# Reading a minibinder interface on a BFN domain-containing protein

The target is a bacterial BFN domain-containing protein, possibly a single domain of it.

Target sequence: MREAEIKALLLDPVSHAPVVFLKDRHSTQTILIQIGEAEAISIANELQNKEFVRPLSHDLMKKIIETLNGTVEKIVINDIKEEVFYATISLRKQNGEIKELDARPSDSLALAVRMGVPIYVNEDVFAAAAFESPFSDEDEFQDFIEQKMDLDEFKKFIHRR

Starting minibinder sequence: MTLEEMIEKGLKLMERLYEEFGERGARLSLIFIVNMAAPIFDPEEVREVFREVMKRFKEKQKQ

Modelled complex:
């Protein structure tokens, strides 16, 4: 499996859904994962350290894990079936036992950013879904990343539909 | 940058990704095109970029 990072939250203009731009840390290979609006806002708020007015379920999830003296070791985007991505959360219990929990990619990613834990993608998922950078050189890629929509523009764009 | 310049940039991106990945590449390019245009143009102009790139791409495929 390969370690990845969230580079951006994008809008898919066909589905009108948010998309996570997930990049392999050591290559230009990239995966786009469609997620829900609420989960996209949750991820964006944590990445930008912004307060969120409504209750954040992912903050509660983190507090529950910590209250039980557990930790998250990592998350893994572990499968894709019919264009739907699947994920697991590796939870370390108080007694040191590791449990693998099936979870949506959106929840797994939101928890990973809050807890500062590695995001992995299985080789099979990369083989099935990854693509190389759509840009001809590194400067063009950096320009795209710097032009990404901020959270407030993203909300306005989504809600004006 | 002008609206026409963004349309031309988007069309070039769609053609490049189509050459590399076929229809999947063209589909993916729409995500990048909209997200490149949105910080610069208002939502109606962004929708026009989206529509015009698709239109010109389809016209080029008929040739």

All structures and binding effects described here are computed predictions, and none has been measured.

## The binder's first and second helices

Problem: The starting design is the first reference. Binder R16, in helix 1, hydrogen-bonds to the backbone of target P134 and rests against target P134 and F135. Binder N35, in helix 2, touches target L10 and hydrogen-bonds to the backbone of target L11. Is the R16→K/N35→Q variant predicted to bind more strongly than the reference?

Solution: No, more weakly. No reliable bound arrangement emerges. Lysine keeps the charge and glutamine keeps the amide, but both alter the side chain's reach, which may upset the hydrogen bonds. This variant cannot separate their effects.

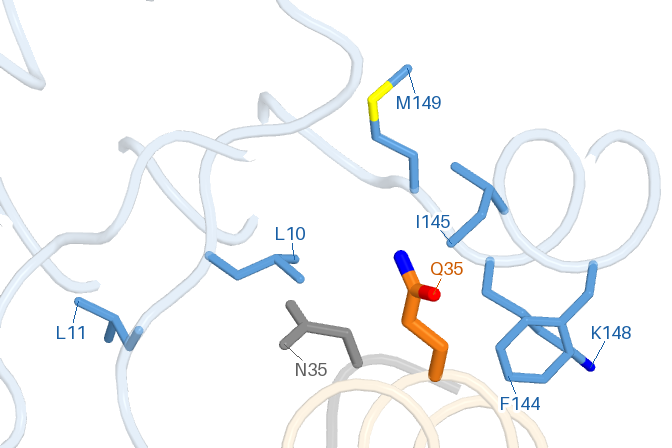
Binder N35→Q is shown with the old side chain in gray, the new one in orange, and target residues including L10, L11 and F144 in blue. In every panel, a dashed line is a polar contact in that particular model; a bond that most other predictions lack is treated as absent in the text.

Problem: Binder P39, in helix 2, only grazes target Q147. Does P39→S compromise predicted binding?

Solution: Yes, it does, and the binder's placement becomes uncertain. So faint a contact does not explain the loss. Proline restricts the backbone, so serine may loosen a useful local shape.

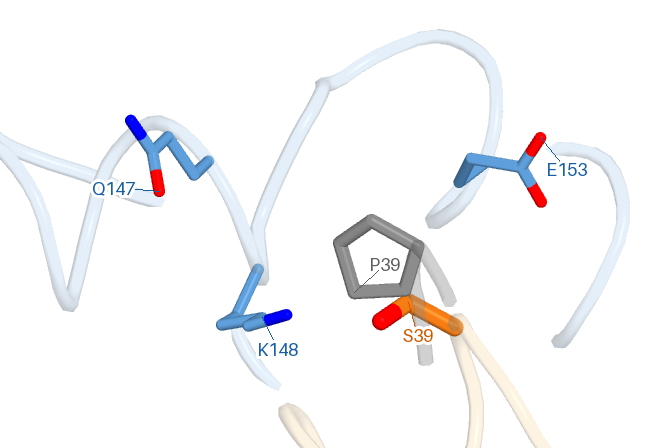
Binder P39→S is shown beside target Q147, K148 and E153.

Problem: Binder F32, in helix 2, nestles against target F131, P134 and F144. Suppose F32→W were present. Would this be a poorer binder?

Solution: Yes, it is predicted to be a poorer one, with no dependable fit to the target. Tryptophan is also aromatic, but its larger double ring may not suit the space among these hydrophobic residues.

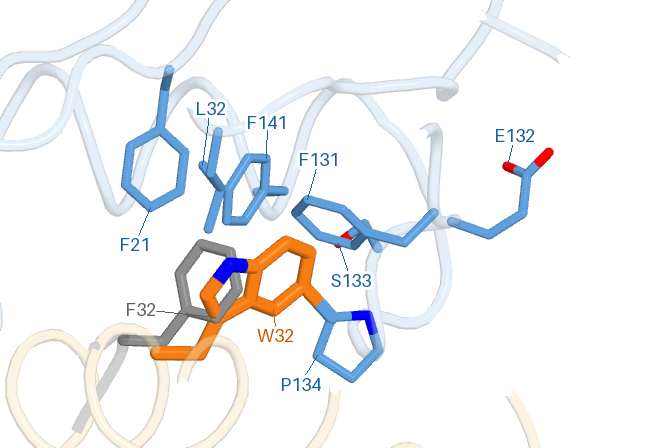
Binder F32→W is shown among target F21, L32, F131 and P134.

Problem: F32→A instead trims the same binder residue to a methyl group, removing the ring that meets target F131, P134 and F144. Is this variant a stronger binder than the reference?

Solution: No, it is modelled as weaker, and its position on the target is unresolved. Alanine probably leaves a hydrophobic space unfilled. With both a larger and a smaller residue losing ground, phenylalanine appears well matched to the site.

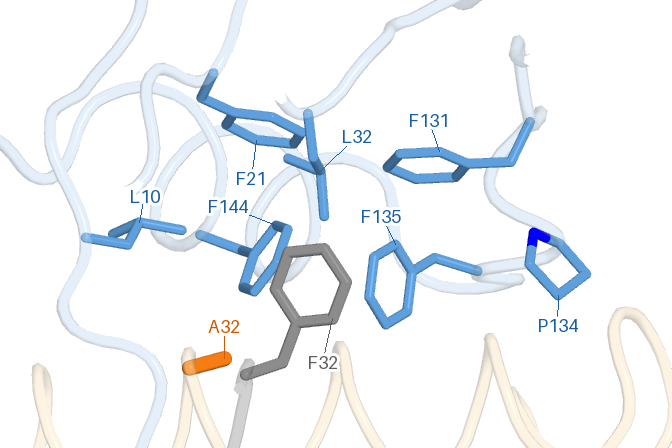
Binder F32→A is shown with target L10, F131, P134 and F144.

Problem: Binder K9, in helix 1, makes glancing contact with target E140. Decide whether K9→M compromises binding.

Solution: Yes, predicted binding is compromised, so the starting design remains the reference. The new contacts cannot be read reliably. Methionine has a similar length but no charge, and a polar residue may be preferable beside the target's glutamate, though such a marginal contact is thin evidence.

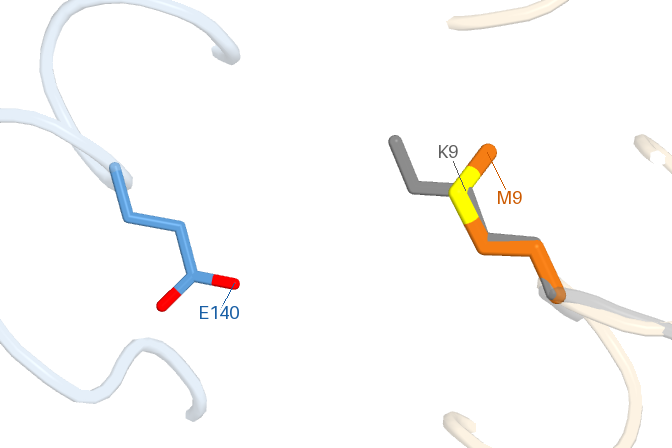
Binder K9→M is shown near target E140.

## Around target L10 to P13 and target F131

Problem: Binder V34, in helix 2, touches only target P13. Suppose V34→F were present. Would the binder become poorer?

Solution: No, it is predicted to become better, and this variant is now the reference. The ring keeps target P13 and also reaches target L11, M149 and F157. Elsewhere, binder F32 gains contact with target L10, while binder F50 loses target V14. The gain probably comes from covering a hydrophobic patch that valine is too short to span.

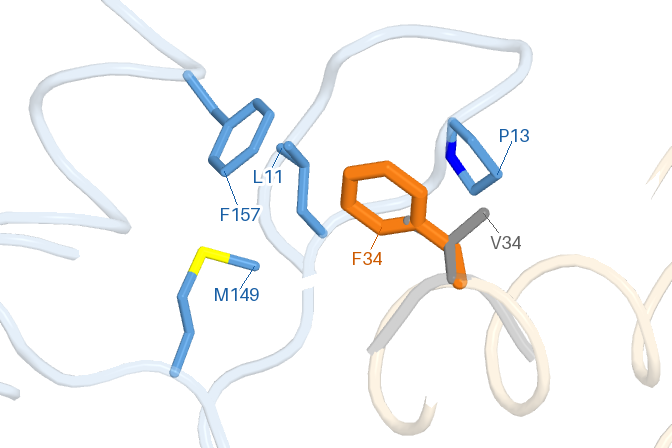
Binder V34→F is shown with target L11, P13, M149 and F157.

Problem: In this reference, binder N35 lies against target L10 and F144 and hydrogen-bonds to the backbone of target L11. Is the N35→D variant a stronger binder?

Solution: No, it is predicted to be far weaker, and no convincing complex forms in the model. Aspartate has nearly the shape of asparagine, but its side chain cannot donate a hydrogen bond. It would also put a charge among hydrophobic neighbours, and either effect could be costly.

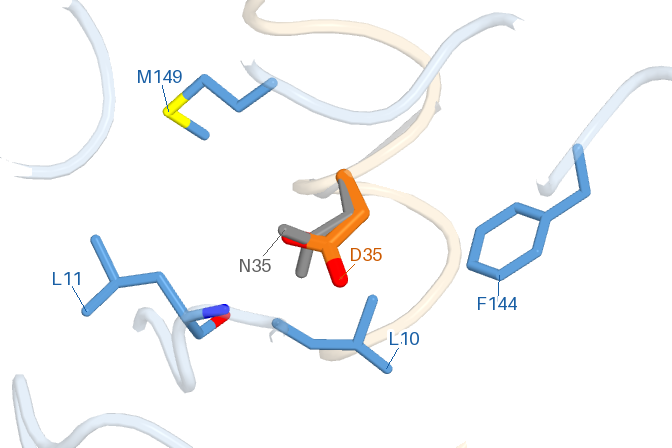
Binder N35→D is overlaid on the reference's pose near target L10, L11, F144 and M149.

Problem: Binder F21, in helix 1, leans on target F131. Does F21→V compromise binding?

Solution: Yes, computed binding suffers greatly, and the binder has no clear placement. A short, branched valine probably cannot replace the contact between two aromatic rings, and it is also less suited to a helix.

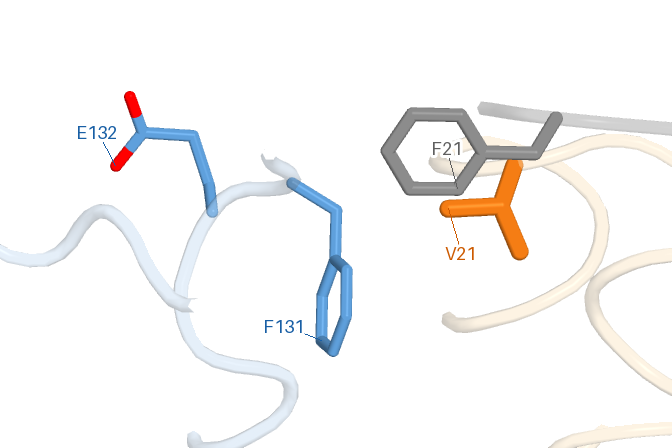
Binder F21→V is overlaid on the reference's pose beside target F131 and E132.

Problem: Binder F50, in helix 3, sits against target P13. If F50→L were present, would this be a poorer binder?

Solution: No, the prediction is for a better one, and L50 joins F34 in the reference. Leucine still touches target P13, while binder R16 no longer presses against target P134. These contacts do not explain the gain, although a smaller hydrophobic residue might fit more comfortably alongside binder F34, which shares target P13.

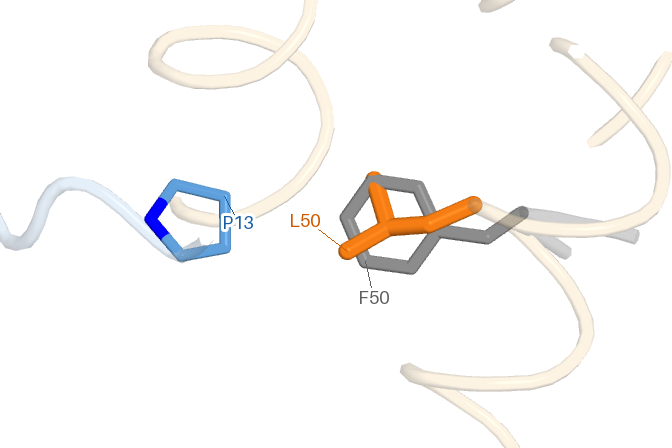
Binder F50→L is shown next to target P13.

Problem: Binder F34 now covers target L11, P13 and F157. Is the F34→Q variant a stronger binder than the reference?

Solution: No, it is expected to be much weaker. The model settles on no trustworthy arrangement. Glutamine has some reach, but its polar amide is probably a poor substitute for a broad ring on this nonpolar surface.

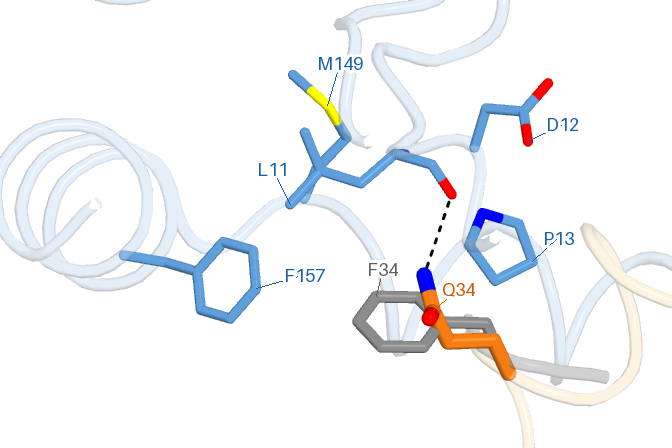
Binder F34→Q is shown among target L11, P13, M149 and F157.

Problem: Binder F21 still meets target F131 in the reference that carries L50. Does F21→V compromise binding in this setting?

Solution: Yes, predicted binding again falls sharply, and the complex is again ill defined. The same result in both backgrounds suggests that the improvement in helix 3 cannot make up for losing this ring.

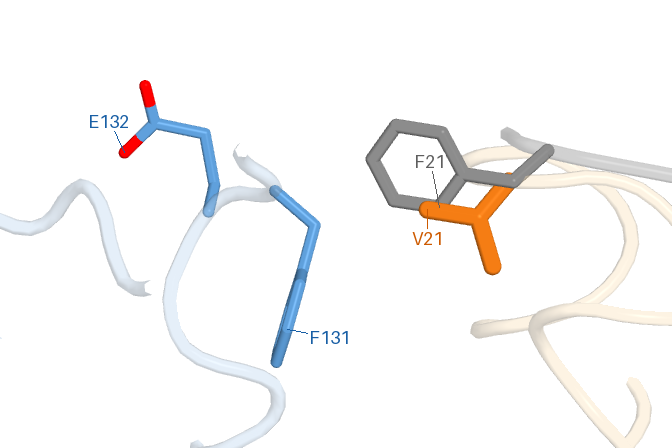
Binder F21→V is superimposed on the reference's pose with target F131 and E132.

Problem: Binder N35 retains its contacts with target L10 and F144 and its hydrogen bond to the backbone of target L11. Suppose N35→R were present. Would the binder become poorer?

Solution: Yes, far poorer in the prediction, with no credible docking. Arginine can donate hydrogen bonds, but it is long and charged. Together with the aspartate result, this suggests that the site prefers a compact, neutral side chain.

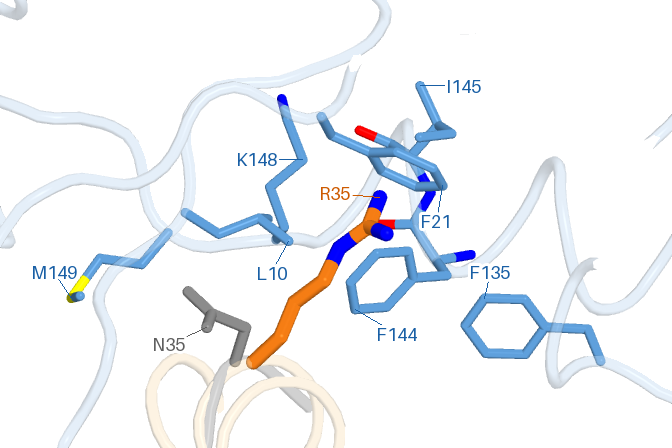
Binder N35→R is overlaid on the reference's pose among target L10, F21, F135 and F144.

## The rim near target F157 and E132

Problem: Binder V46, in helix 3, touches target F157 in the starting design but has no consistent target contact in the reference. Is the V46→D variant a stronger binder?

Solution: No, it is computed to be far weaker and cannot be placed with confidence. Lost contacts do not account for this. Aspartate may destabilize the helix or its packing within the binder, or bring a charge too near the hydrophobic target F157.

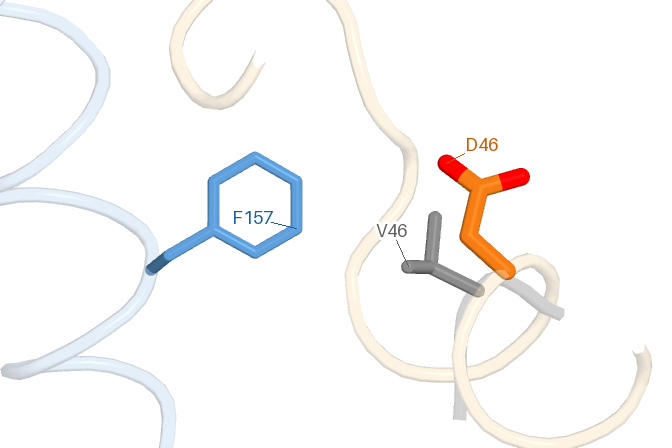
Binder V46→D is overlaid on the reference's pose near target F157.

Problem: In helix 1, binder E20 makes no lasting contact with the target, while binder F21 rests on target F131. Decide whether E20→K/F21→Y compromises binding.

Solution: It does not; it greatly strengthens predicted binding, and both substitutions enter the reference. Binder Y21 keeps the contact with target F131 and adds a hydrogen bond to the backbone of target E132, a residue that binder K20 just brushes. Tyrosine's hydroxyl plausibly anchors the ring, but the charge reversal near an acidic residue could also help. This variant alone cannot divide the credit.

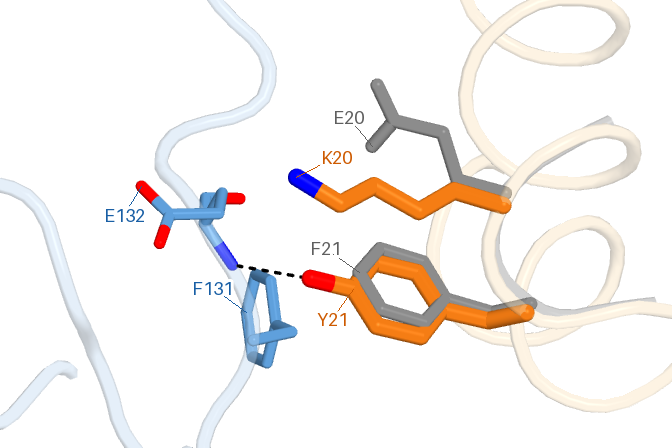
Binder E20→K/F21→Y is shown beside target F131 and E132.

## The hydrophobic surface and its acidic edges

Problem: Binder F34 continues to span target L11, P13 and F157. Suppose F34→V restored the starting residue. Would this be a poorer binder?

Solution: Yes, it is modelled as a poorer one. Valine holds on to target P13 but loses target L11 and F157. This mirrors the earlier V34→F result and, with the glutamine variant, suggests that the position needs both size and hydrophobicity.

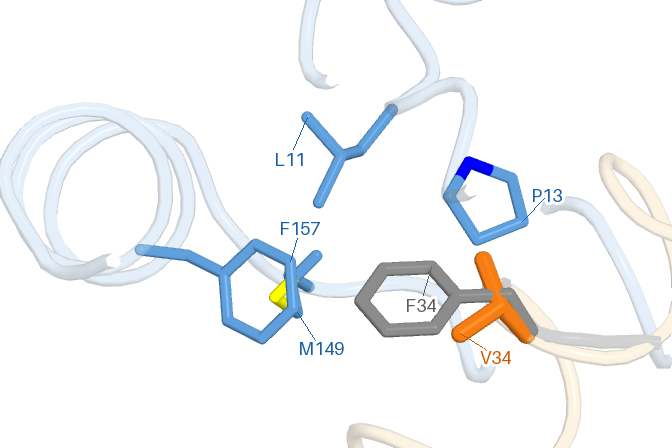
Binder F34→V is shown with target L11, P13, M149 and F157.

Problem: Binder K9 still only skims target E140. Is the K9→H variant a stronger binder than the reference?

Solution: No, predicted binding is about equivalent, and the reference keeps K9. Histidine touches target E140 just as lightly. Binder P39 gains contact with target Q147, and binder V46 with target F157, without evident benefit. A polar residue may suffice here, although methionine was tried in a different background, which limits the comparison.

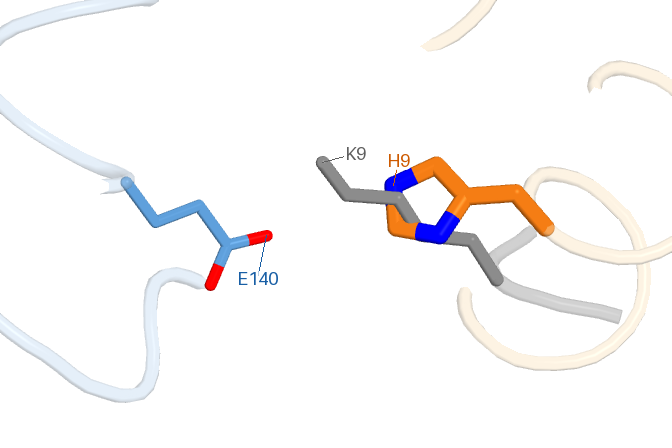
Binder K9→H is shown near target E140.

Problem: Binder K20 lies at the fringe of target E132. Does K20→L compromise binding?

Solution: No, computed binding is essentially intact, and K20 stays in the reference. Leucine makes no persistent target contact, so the positive charge seems dispensable. This points toward binder Y21 as the main source of the earlier joint gain, though removing the negative charge of binder E20 may also have contributed.

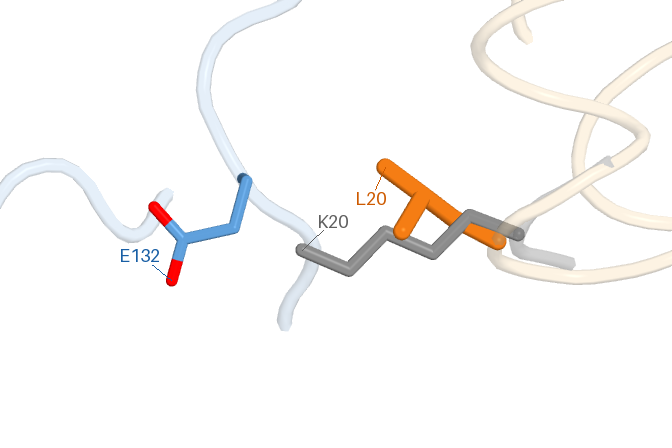
Binder K20→L is shown near target E132.

Problem: Binder N35 still sits against target L10 and F144 and hydrogen-bonds to the backbone of target L11. Suppose N35→Q were present, this time alone. Would the binder become poorer?

Solution: Yes, it is predicted to be poorer, so N35 stays. Glutamine preserves the contacts with target L10 and F144 but loses the hydrogen bond, while binder R24 gains packing against target A129. The extra methylene probably moves the amide out of alignment with the target backbone.

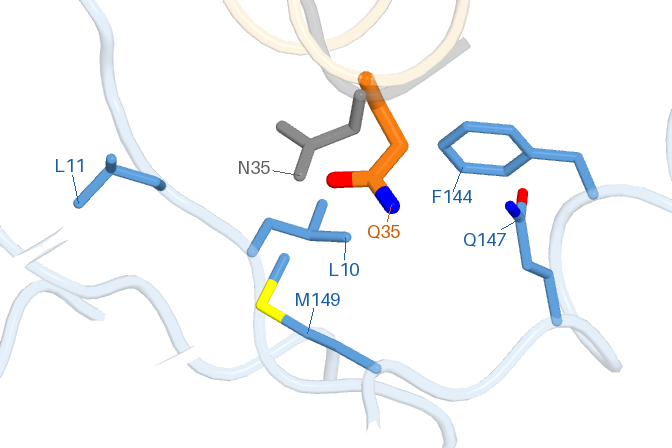
Binder N35→Q is shown among target L10, L11, F144 and M149.

## The interface as a whole

The best design carries E20→K/F21→Y/V34→F/F50→L and is predicted to bind far better than the starting design, with a confidently modelled interface.

Final sequence: MTLEEMIEKGLKLMERLYEKYGERGARLSLIFIFNMAAPIFDPEEVREVLREVMKRFKEKQKQ

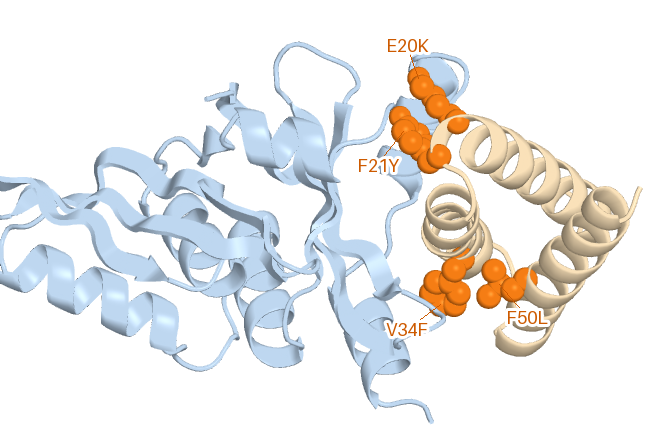
The whole final complex is shown with the target in pale blue, the binder in pale orange, and the side chains that differ from the start as orange spheres.

The predictions favor a hydrophobic face on binder helix 2. Binder F32 sits among target F21, F131, P134, F135 and F144, while binder F34 covers target L11, P13 and F157. Phenylalanine fares best of the residues tried at both positions. In helix 3, leucine is preferred to phenylalanine at binder position 50, against target P13.

They also favor side chains that hydrogen-bond to the target's backbone: asparagine at binder position 35, reaching target L11, and tyrosine at position 21, reaching target E132 while its ring rests on target F131. Binder R16 and R24 bond to the backbone of target P134 and A129, respectively, and binder R27 forms a salt bridge with target D12, though no variant tests these individually.

At the edges, binder position 9 accepts lysine or histidine, and position 20 accepts lysine or leucine. The predictions discourage shrinking the rings at binder positions 21, 32 and 34, enlarging the ring at 32, and adding length or charge at 35. They also weigh against methionine at 9, serine at 39 and especially aspartate at 46, even though those binder positions have little contact with the target.